The target is a RelE/ParE family toxin from a type II toxin-antitoxin system of Methylobacterium.

Target sequence: MQIFALPRFSKDAAKAGVDDAVLASAVARAESGLIDAHLGLCLIKQRVPRPGQGRSGGFRTILFHKRNERAVFLYMFPKNVRANVTTGELDALRDFAAILAGLTDEAFDRLARQQGWKVVPDEHADKDLSQ

The binder is an antibody Fv, numbered sequentially along each chain.

Starting design: VH: QVQLQESGPGLVKPSETLSLTCAVSGHRIYFLGDWGWIRQPPGRGLEWIGSIGPDDSTDTNPSLKSRATISVDTSKNQFSLKLNSVTAADTAVYYCAREYPFIDSIYYWGQGTLVTVSS VL: DIQLTQSPSFLSASVGDRVTIICRASQGIRAYLAWYQQKPGKAPKLLIYAAFLLQSGVPSRFSGSGSGTEFTLTISSLQPEDFATYYCQQTYSTPGTFGQGTKVEIK

The two are predicted to dock like this:
């Protein structure tokens, strides 16, 4: 399972104190079928905890997710600012998701490398399957 | 379908303010990705003027920073350029533009409007 | 500011020729580079984004390559409708500067 974060997302996550282990856990939940919302075009919404607050007080993240293949964290916002992305934000996210969904594996890997996307270590691959 | 349409006076006198508006149709203005202005003097290359982004912050070409203001009216689904104290050097075709989120390439261009600065 | 320099500024070529345009950046911009085509009297049109990805509706004879500081736009078999001026733009940092342009004329 390959997990990436866009450069802007990585900066926002760092400012929010959301580390790689938290991001990997959000993907692991999605891989087990625990997805907070489906947004179309492989886009999903996953909640991540705010440091010291747990998941219910944390952030909403939007990611491109292909099960058993790839995840790319695109956008995040705190829960207390707003409950959802706007229709216009969702349209913009879907425009980008359509690009990703149309890429060959080779083009995707090149895009991720050459634009400097952050690689998030997948530390949770099989951990929650026993639960 | 998203379309961008510039409007404003085609003739502006020296020392006055150039004002242009870009009407966005087909989608609401949203700040995931930037909205910008580009100009092209006749027979010349493209010059980035500035953009407005997610935090209401504007970035402006340093050569124009003291004279250029970009603003948004979300209720009218429009964004605007004001350029103060114009000279003949500001004669150009002005384009409004929309960038891809995250990639920042311009994938929607307005048709362009010529603004002539002349006495 | 990041400066973009295109080479050549002007070229004349025949239909069917392979055409290559180079864009050099004054510092590394990874793959945050776009190519645009502009025909006389028209707005620019996006051809290539992210240095190598083809925009929807653009013919496959157009391709982009490069990363870091040197980038190329290639037209594999020049067509009469490819007479235009071509611009690169870096989207790595503000201000998103353009190259000076390359005018392609058909012999």
């Amino acid at each position: 399972m390959q997990i990436f974060a866009l450069p802007r997302f990585s900066k926002d996550a760092a400012k929010a104190g959301v580390d790689d282990a938290v991001l990997a856990s959000a993907v692991a939940r999605a891989e087990s079928g625990l997805i907070d919302a489906h947004l179309g075009l492989c886009l999903i919404k996953q909640r991540v905890p705010r440091p010291g607050q747990g998941r219910s007080g944390g952030f909403r993240t939007i990611l491109f997710h292909k099960r058993n293949e790839r995840a790319v964290f695109l956008y995040m916002f705190p829960k207390n600012v707003r409950a959802n992305v706007t229709t216009g934000e969702l349209d913009a996210l879907r425009d980008f998701a359509a690009i990703l969904a149309g890429l060959t594996d080779e083009a995707f890997d090149r895009l991720a490398r050459q634009q400097g996307w952050k690689v998030v270590p997948d530390e949770h691959a099989d951990k929650d399957l026993s639960q | 379908q998203v379309q961008l349409q510039e409007s404003g006076p085609g003739l502006v006198k020296p020392s006055e303010t150039l004002s242009l508006t870009c009407a966005v149709s087909g989608h609401r203005i949203y700040f995931l990705g930037d909205w910008g202005w580009i100009r092209q003097p006749p027979g010349r290359g493209l010059e980035w003027i500035g953009s407005i982004g997610p935090d209401d912050s504007t970035d402006t070409n340093p050569s124009l920073k003291s004279r250029a203001t970009i603003s948004v009216d979300t209720s009218k689904n429009q964004f605007s350029l004001k350029l103060n104290s114009v000279t003949a050097a500001d004669t150009a075709v002005y384009y409004c533009a929309r960038e891809y989120p995250f990639i920042d390439s311009i994938y929607y261009w307005g048709q362009g409007t010529l603004v002539t600065v002349s006495s | 500011d990041i400066q973009l320099t295109q080479s050549p500024s002007f070229l004349s070529a025949s239909v069917g020729d392979r055409v290559t345009i180079i864009c050099r950046a004054s510092q590394g911009i990874r793959a945050y580079l776009a190519w645009y085509q502009q025909k006389p009297g028209k707005a620019p049109k996006l051809l290539i984004y992210a240095a190598f990805l083809l925009q929807s509706g653009v013919p496959s004879r157009f391709s982009g390559s490069g990363s870091g500081t040197e980038f190329t736009l290639t037209i594999s078999s020049l067509q009469p409708e490819d007479f235009a001026t071509y611009y690169c733009q870096q989207t790595y940092s503000t201000p998103g500067t353009f190259g000076q342009g390359t005018k392609v004329e058909i012999k």

The site is largely helical. The heavy chain meets the target's hydrophobic Ala92, Leu93 and Phe96, bordered by acidic Glu89, Asp91 and Asp95. The light chain reaches from Ile99 to Gly116.

All structures and binding effects here come from computation, with no experiment behind them. Each variant is built on the best design so far, the incumbent, and its substitutions are kept only if it takes that place.

## Variant 1

Light R30G + L53Y is predicted to bind far more weakly than the incumbent, here the starting design. Light Arg30 originally touches the target's Gly116, and light Leu53 nestles against Leu103 and Leu111. Glycine removes a side chain, while tyrosine may crowd a spot suited to leucine. The variant has no reliable modelled pose, so neither explanation can be checked.

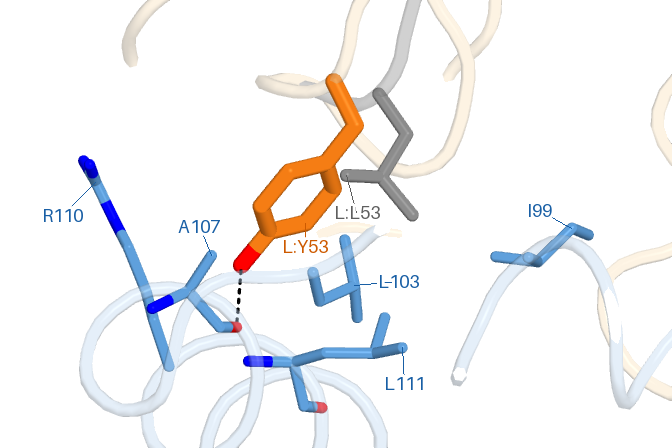
Light L53Y near target Ile99, Leu103 and Leu111, with the old side chain gray, the new one orange and target residues blue. The close-ups each come from a single predicted structure, whose polar contacts are dashed; the text counts only contacts that most of the models share.

## Variant 2

With heavy Y107I + light L53R, predicted association is disfavored relative to the incumbent. Isoleucine cannot make heavy Tyr107's hydrogen bond to the target's Asp95. Light Arg53 still reaches Leu103 but loses Leu111, and neighboring light Phe52 leaves Ala107. Both the missing hydroxyl and a charge on a hydrophobic patch are plausible costs.

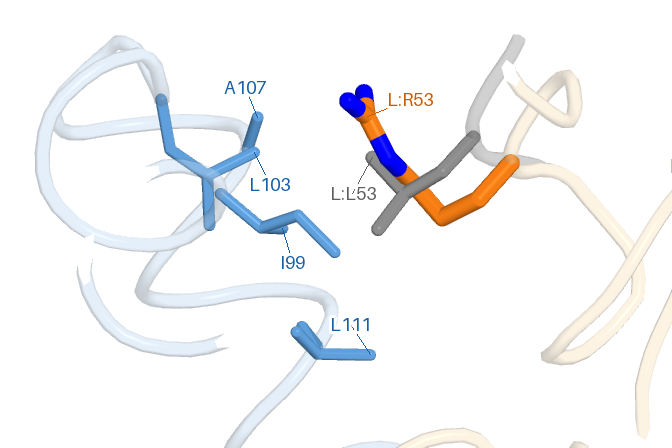
Light L53R beside target Ile99, Leu103, Ala107 and Leu111.

## Variant 3

With heavy Y30A + L32M, the binder may well hold the target just as before, and the incumbent stays. Heavy Met32 keeps leucine's target partners: Tyr75, Glu89, Ala92 and Leu93. Heavy Ala30 still touches Gly88 and trades Ala92 for Glu89, while heavy Arg28 gains a backbone hydrogen bond to Asp91. The ring at position 30 seems dispensable, and another flexible hydrophobe appears to fit at 32.

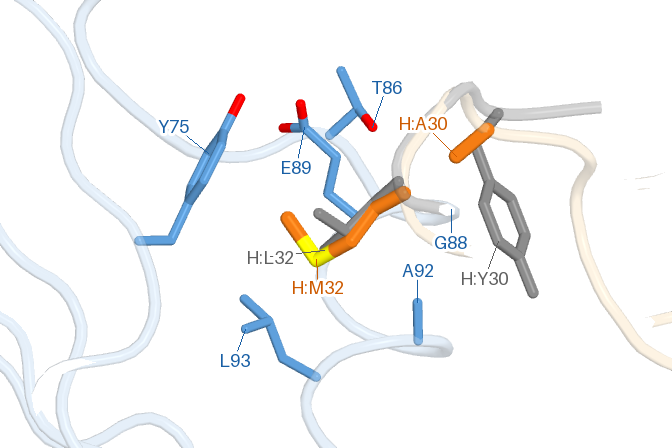
Heavy Y30A and L32M among target Tyr75, Gly88, Glu89, Ala92 and Leu93.

## Variant 4

If light R30L + A31S is introduced, binding is predicted to improve, and this variant becomes the incumbent. Light Ser31 keeps alanine's backbone pairing with the target's Gln114 and adds hydrogen bonds to Gln114's backbone and to Gln115. Light Tyr32 gains a further bond to Gln115. Light Leu30 only grazes this region, where arginine rested on Gly116. A small hydroxyl among amide groups is an attractive explanation, though the substitutions are not tested separately.

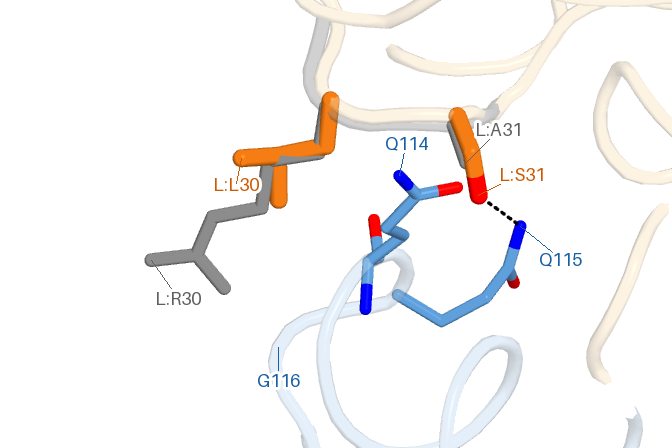
Light R30L and A31S beside target Gln114, Gln115 and Gly116.

## Variant 5

With heavy F102Y + light S31D + Y32F, affinity is expected to fall sharply. In the incumbent, heavy Phe102 sits among the target's Leu6, Leu74, Leu93 and Phe96, where an added hydroxyl may not fit. The light substitutions put a charge into the glutamine hydrogen-bond network and remove Tyr32's hydroxyl from it. No dependable pose emerges to distinguish these possibilities.

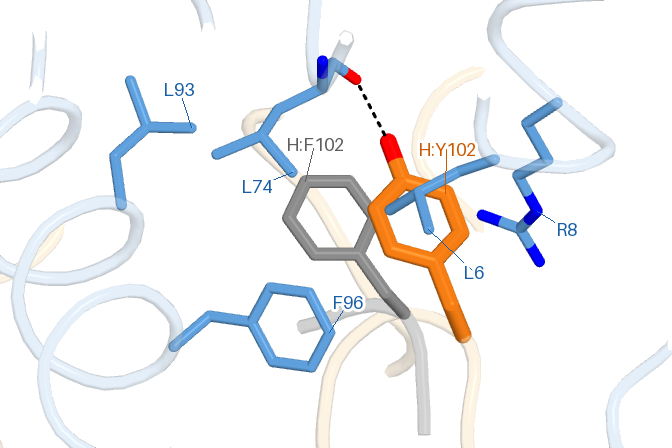
Heavy F102Y with target Leu6, Arg8, Leu74, Leu93 and Phe96.

## Variant 6

Relative to the incumbent, heavy F31Q + light Y32S + F52Y makes the predicted interaction much weaker. Heavy Phe31 has no lasting target contact to lose. Serine, however, is probably too short to replace light Tyr32 against Gln115, and tyrosine adds polarity where light Phe52 lies on Ala107, Arg110 and Leu111. The variant's placement is too uncertain to confirm either cost.

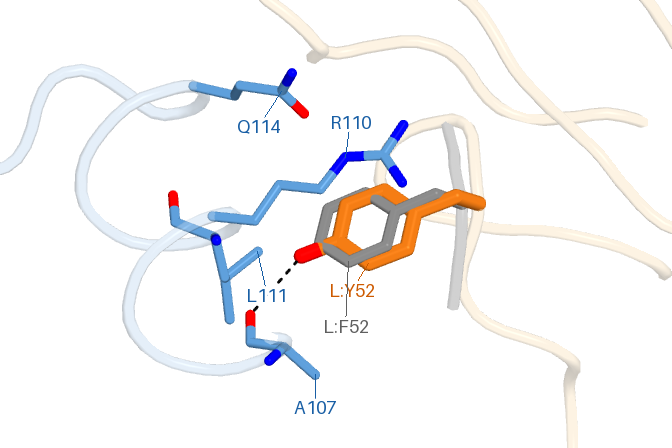
Light F52Y near target Ala107, Arg110, Leu111 and Gln114.

## Variant 7

The heavy Y30R + F31G + F102H variant is predicted to bind tighter and becomes the incumbent. The pose shifts. Heavy His102 leaves phenylalanine's target partners Leu6 and Leu74 but keeps Leu93 and Phe96, and it hydrogen bonds to Tyr75 and the backbone of Ala92. Histidine offers a flat ring with polar atoms, which seems to suit a hydrophobic hollow with a polar rim.

Heavy Gly31 gains a backbone hydrogen bond to Arg82, while position 30 has no persistent contact in either design. Heavy Leu32 exchanges Leu93 for Phe77 and bonds to Glu89 through its backbone. Glycine may let this loop settle differently, but the credit belongs to the three substitutions together.

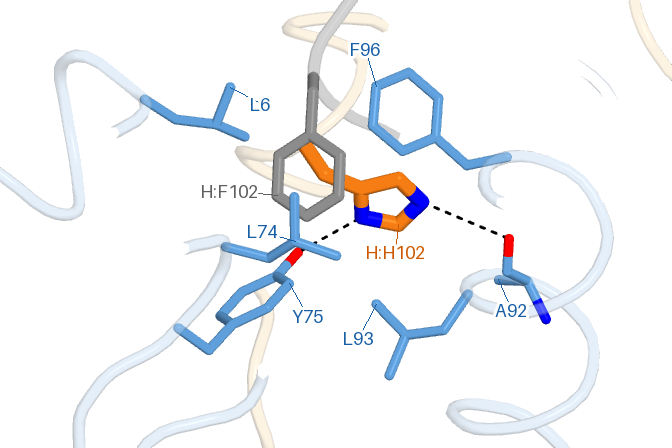
Heavy F102H among target Leu6, Leu74, Tyr75, Ala92, Leu93 and Phe96.

## Variant 8

For heavy R28Q + light S31Y, modelled association is strongly disfavored relative to the incumbent. Heavy Arg28 only brushes the target's Asn84 and Thr86, so glutamine gives up little directly. Light Tyr31 loses all of serine's hydrogen bonds to Gln114 and Gln115 and merely skims Leu103. The pose moves, and heavy His102 loses its bond to Ala92. The ring is probably too large for serine's place.

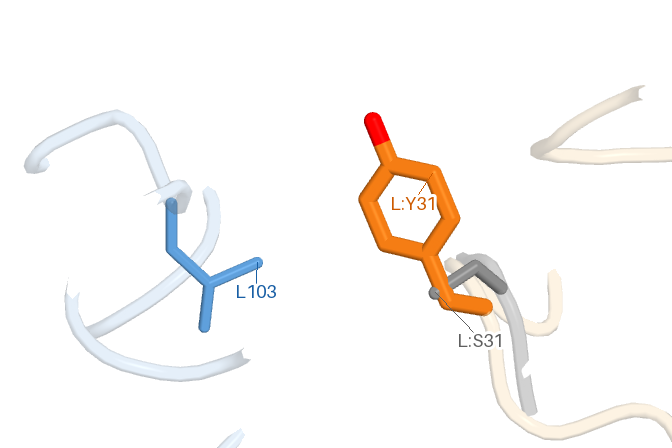
Light S31Y near target Leu103, with the old binder laid onto the new pose.

## Variant 9

With heavy Y100I + light L54I, the binder is expected to hold the target less avidly. Heavy Tyr100 leans on the target's Ala92 and light Leu54 grazes Ile99, but neither isoleucine keeps a steady contact. The salt bridge from heavy Arg98 to Glu89 also goes, as does heavy His102's backbone bond to Tyr75. Tyr100 may therefore help support the CDR-H3 loop.

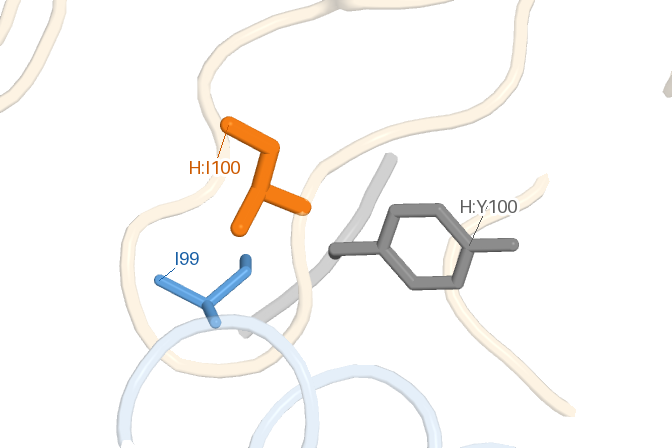
Heavy Y100I near target Ile99, with the old binder laid onto the new pose.

## Variant 10

If heavy H102F + light F52K is introduced, predicted binding weakens greatly, and no trustworthy pose is found. Phenylalanine lacks heavy His102's side-chain hydrogen bonding, and lysine replaces the light-chain ring lying on the target's Arg110 and Leu111 with a charge that could repel the arginine. Since earlier incumbents accommodate Phe102, the lysine is suspect, although the reversion may also suit the shifted pose poorly.

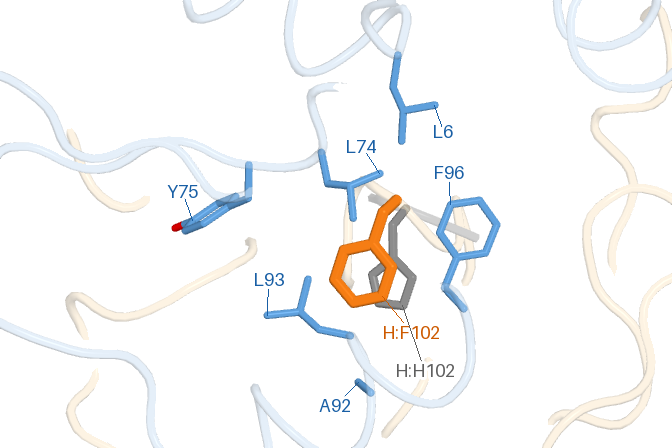
Heavy H102F with target Leu6, Leu74, Tyr75, Ala92, Leu93 and Phe96.

## Variant 11

With heavy R28Y + G33A + D104Q, computed affinity drops steeply. Heavy Arg28 and Asp104 have only glancing target contacts, Gly33 has no steady one, and none of the replacements engages the target. Local contacts thus explain little. Elsewhere, heavy Leu32 loses Phe77 and its bond to Glu89, and the Arg98 salt bridge breaks, suggesting an indirect effect on loop shape.

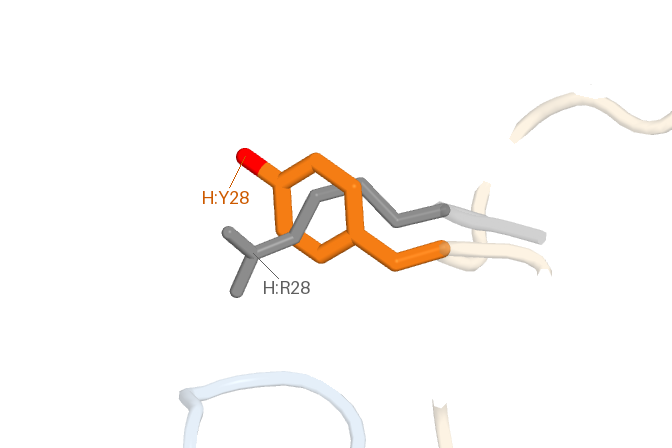
Heavy R28Y, with the old binder laid onto the new pose and no target residue close enough to draw.

## Variant 12

Relative to the incumbent, heavy R30V + light F52L + L54W makes the modelled interaction weaker. Light Leu52 gives up phenylalanine's hold on the target's Arg110 and Leu111 and just reaches Gln114. Light Trp54, despite its bulk, only grazes Ile99 as leucine does, and light Tyr49 loses that residue. Heavy Val30 gains a backbone bond to Arg82, and heavy Asp55 a salt bridge to Lys15, but these apparently cannot offset the lost packing.

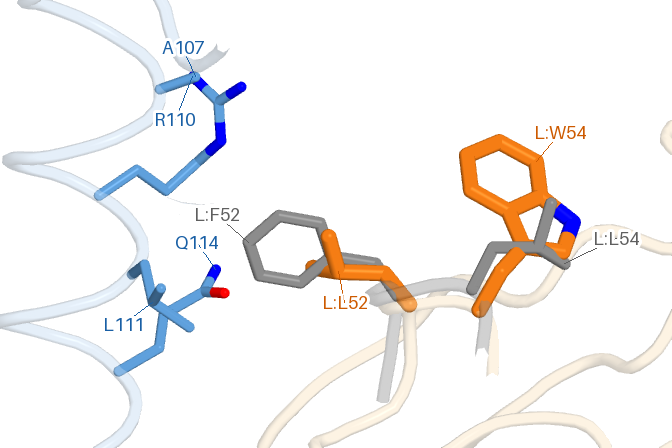
Light F52L and L54W, with target Ala107, Arg110, Leu111 and Gln114.

## Variant 13

The heavy H27R + G31H + light Y32H variant is predicted to bind far more weakly than the incumbent. Heavy Arg27 adds a salt bridge to the target's Asp91, and light His32 preserves tyrosine's contacts with Gln115. Heavy His31, however, loses glycine's bond to Arg82 and presses against Glu89, which parts from heavy Leu32 and Arg98. A side chain at heavy 31 may disrupt the arrangement around Glu89.

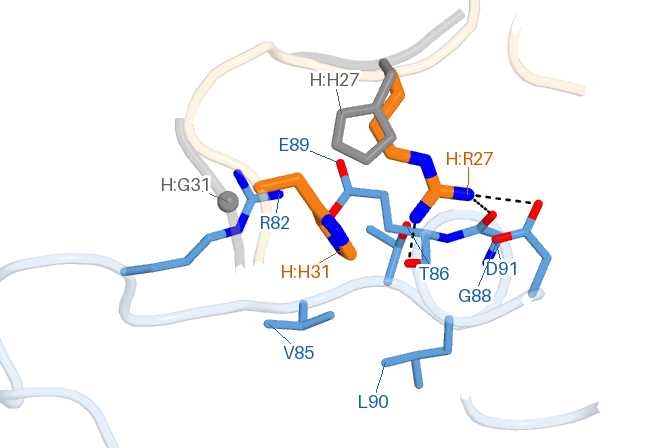
Heavy H27R and G31H near target Arg82, Gly88, Glu89 and Asp91.

## Variant 14

For heavy L32I + Y100R + light L30F, predicted association is heavily disfavored relative to the incumbent. Heavy Ile32 retains the target's Tyr75 and Glu89 and gains Leu93, but loses Ile62, Phe77, Arg82 and the backbone bond to Glu89. Branching next to the backbone may fit less well here. Heavy Arg100 touches Ile99 instead of Ala92, and the Arg98 salt bridge disappears. Light Phe30's closer contact with Gln114 and Gly116 does not rescue the combination.

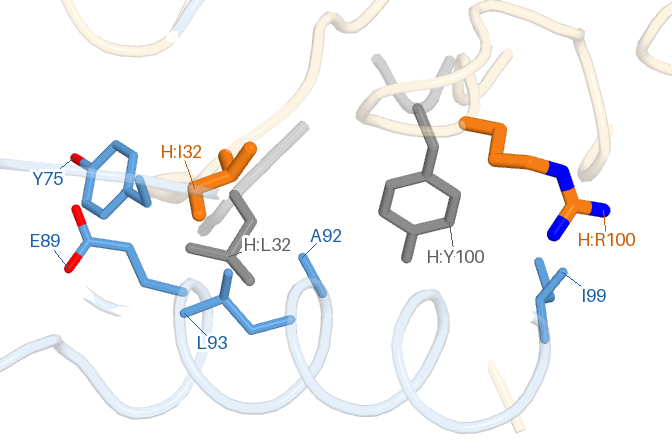
Heavy L32I and Y100R near target Tyr75, Glu89, Leu93 and Ile99, with the old binder laid onto the new pose.

## Variant 15

With heavy G31D + light S31R + F52W, the binder is expected to hold the target much less avidly. Heavy Asp31 replaces glycine's backbone bond to the target's Arg82 with a salt bridge, but sits near the like-charged Glu89, which loses heavy Arg98. Light Arg31 loses the backbone pairing with Gln114 and the bonds to Gln115, and approaches positive Arg110. Light Trp52 contacts Leu103 instead of Arg110 and Leu111. The lesson is to check a new charge against all its neighbors.

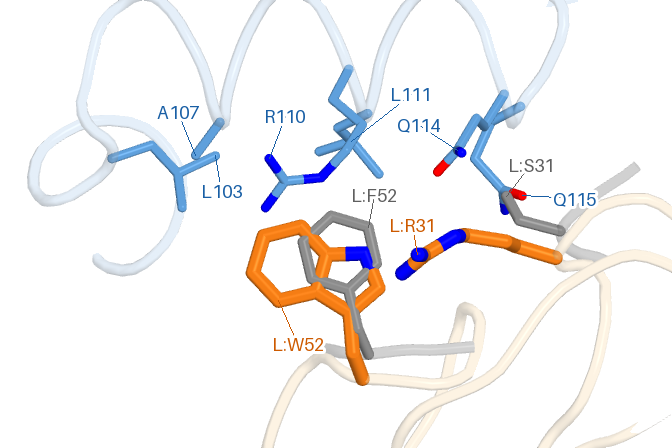
Light S31R and F52W among target Leu103, Arg110, Leu111, Gln114 and Gln115.

## Variant 16

If heavy H27I + Y107V + light Y49L is introduced, binding is predicted to weaken greatly. Heavy Ile27 meets the target's Asp91 instead of Gly88 and Glu89. Heavy Val107 loses tyrosine's contact with Ala92 and its hydrogen bond to Asp95. Light Leu49 only skims Ile99, where tyrosine covers both Phe96 and Ile99. The aliphatic replacements seem to lack the rings' reach, and the Arg98 salt bridge goes too.

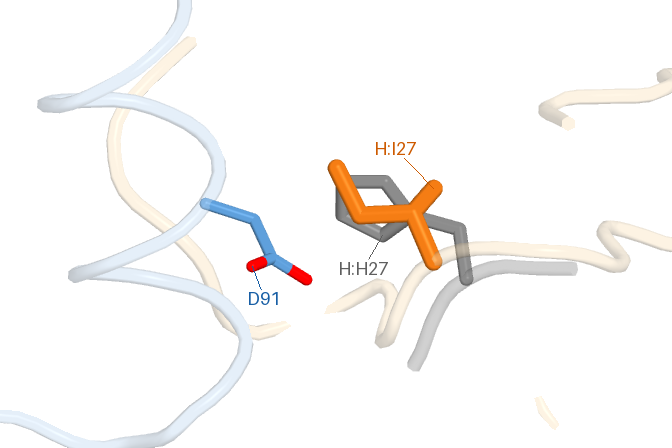
Heavy H27I beside target Asp91, with the old binder laid onto the new pose.

## Variant 17

With heavy H27R + Y107F, predicted affinity decreases. Heavy Phe107 lacks the hydroxyl that bonds to the target's Asp95 and rests on Ile99 instead. Heavy Arg27 leaves Gly88 and Glu89 to form its own salt bridge with Asp95. The pose shifts, costing heavy Leu32 its Phe77 contact and Glu89 bond, and heavy Asp34 its salt bridge to Arg8. The new ion pair apparently does not repay these losses.

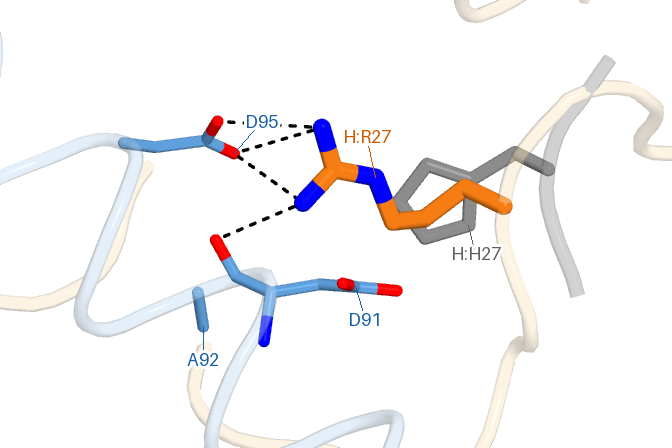
Heavy H27R near target Asp91, Ala92 and Asp95.

## What the target wants

The best design is variant 7, carrying light R30L + A31S and heavy Y30R + F31G + F102H. It is predicted to bind far better than the start, with a confidently modelled interface.

Final design: VH: QVQLQESGPGLVKPSETLSLTCAVSGHRIRGLGDWGWIRQPPGRGLEWIGSIGPDDSTDTNPSLKSRATISVDTSKNQFSLKLNSVTAADTAVYYCAREYPHIDSIYYWGQGTLVTVSS VL: DIQLTQSPSFLSASVGDRVTIICRASQGILSYLAWYQQKPGKAPKLLIYAAFLLQSGVPSRFSGSGSGTEFTLTISSLQPEDFATYYCQQTYSTPGTFGQGTKVEIK

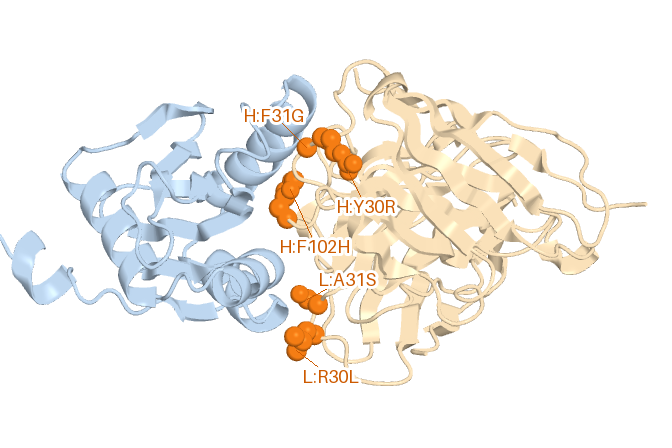
The final complex, with the target pale blue, the binder pale orange and side chains that differ from the start as orange spheres.

On the heavy chain, the predictions favor a compact polar ring at 102, reaching the target's Leu93 and Phe96 while hydrogen bonding to Tyr75 and Ala92. They favor glycine at 31, a leucine-like side chain at 32 against Tyr75 and Phe77, histidine at 27, and tyrosines at 100 and 107, the latter bonding to Asp95. Heavy Arg98 and Asp34 supply complementary charges for Glu89 and Arg8.

On the light chain, they favor a small hydroxyl at 31 and tyrosine at 32, facing Gln114 and Gln115. Tyr49, Phe52 and Leu53 cover the largely hydrophobic surface of Phe96, Ile99 and Leu111.

The predictions argue against bulk or charge at position 31 of either chain, charge at light 52 or 53, losing the hydroxyl at heavy 107, and new salt bridges gained at the expense of the network around Glu89. Because every variant combines substitutions, these preferences for individual positions remain inferences.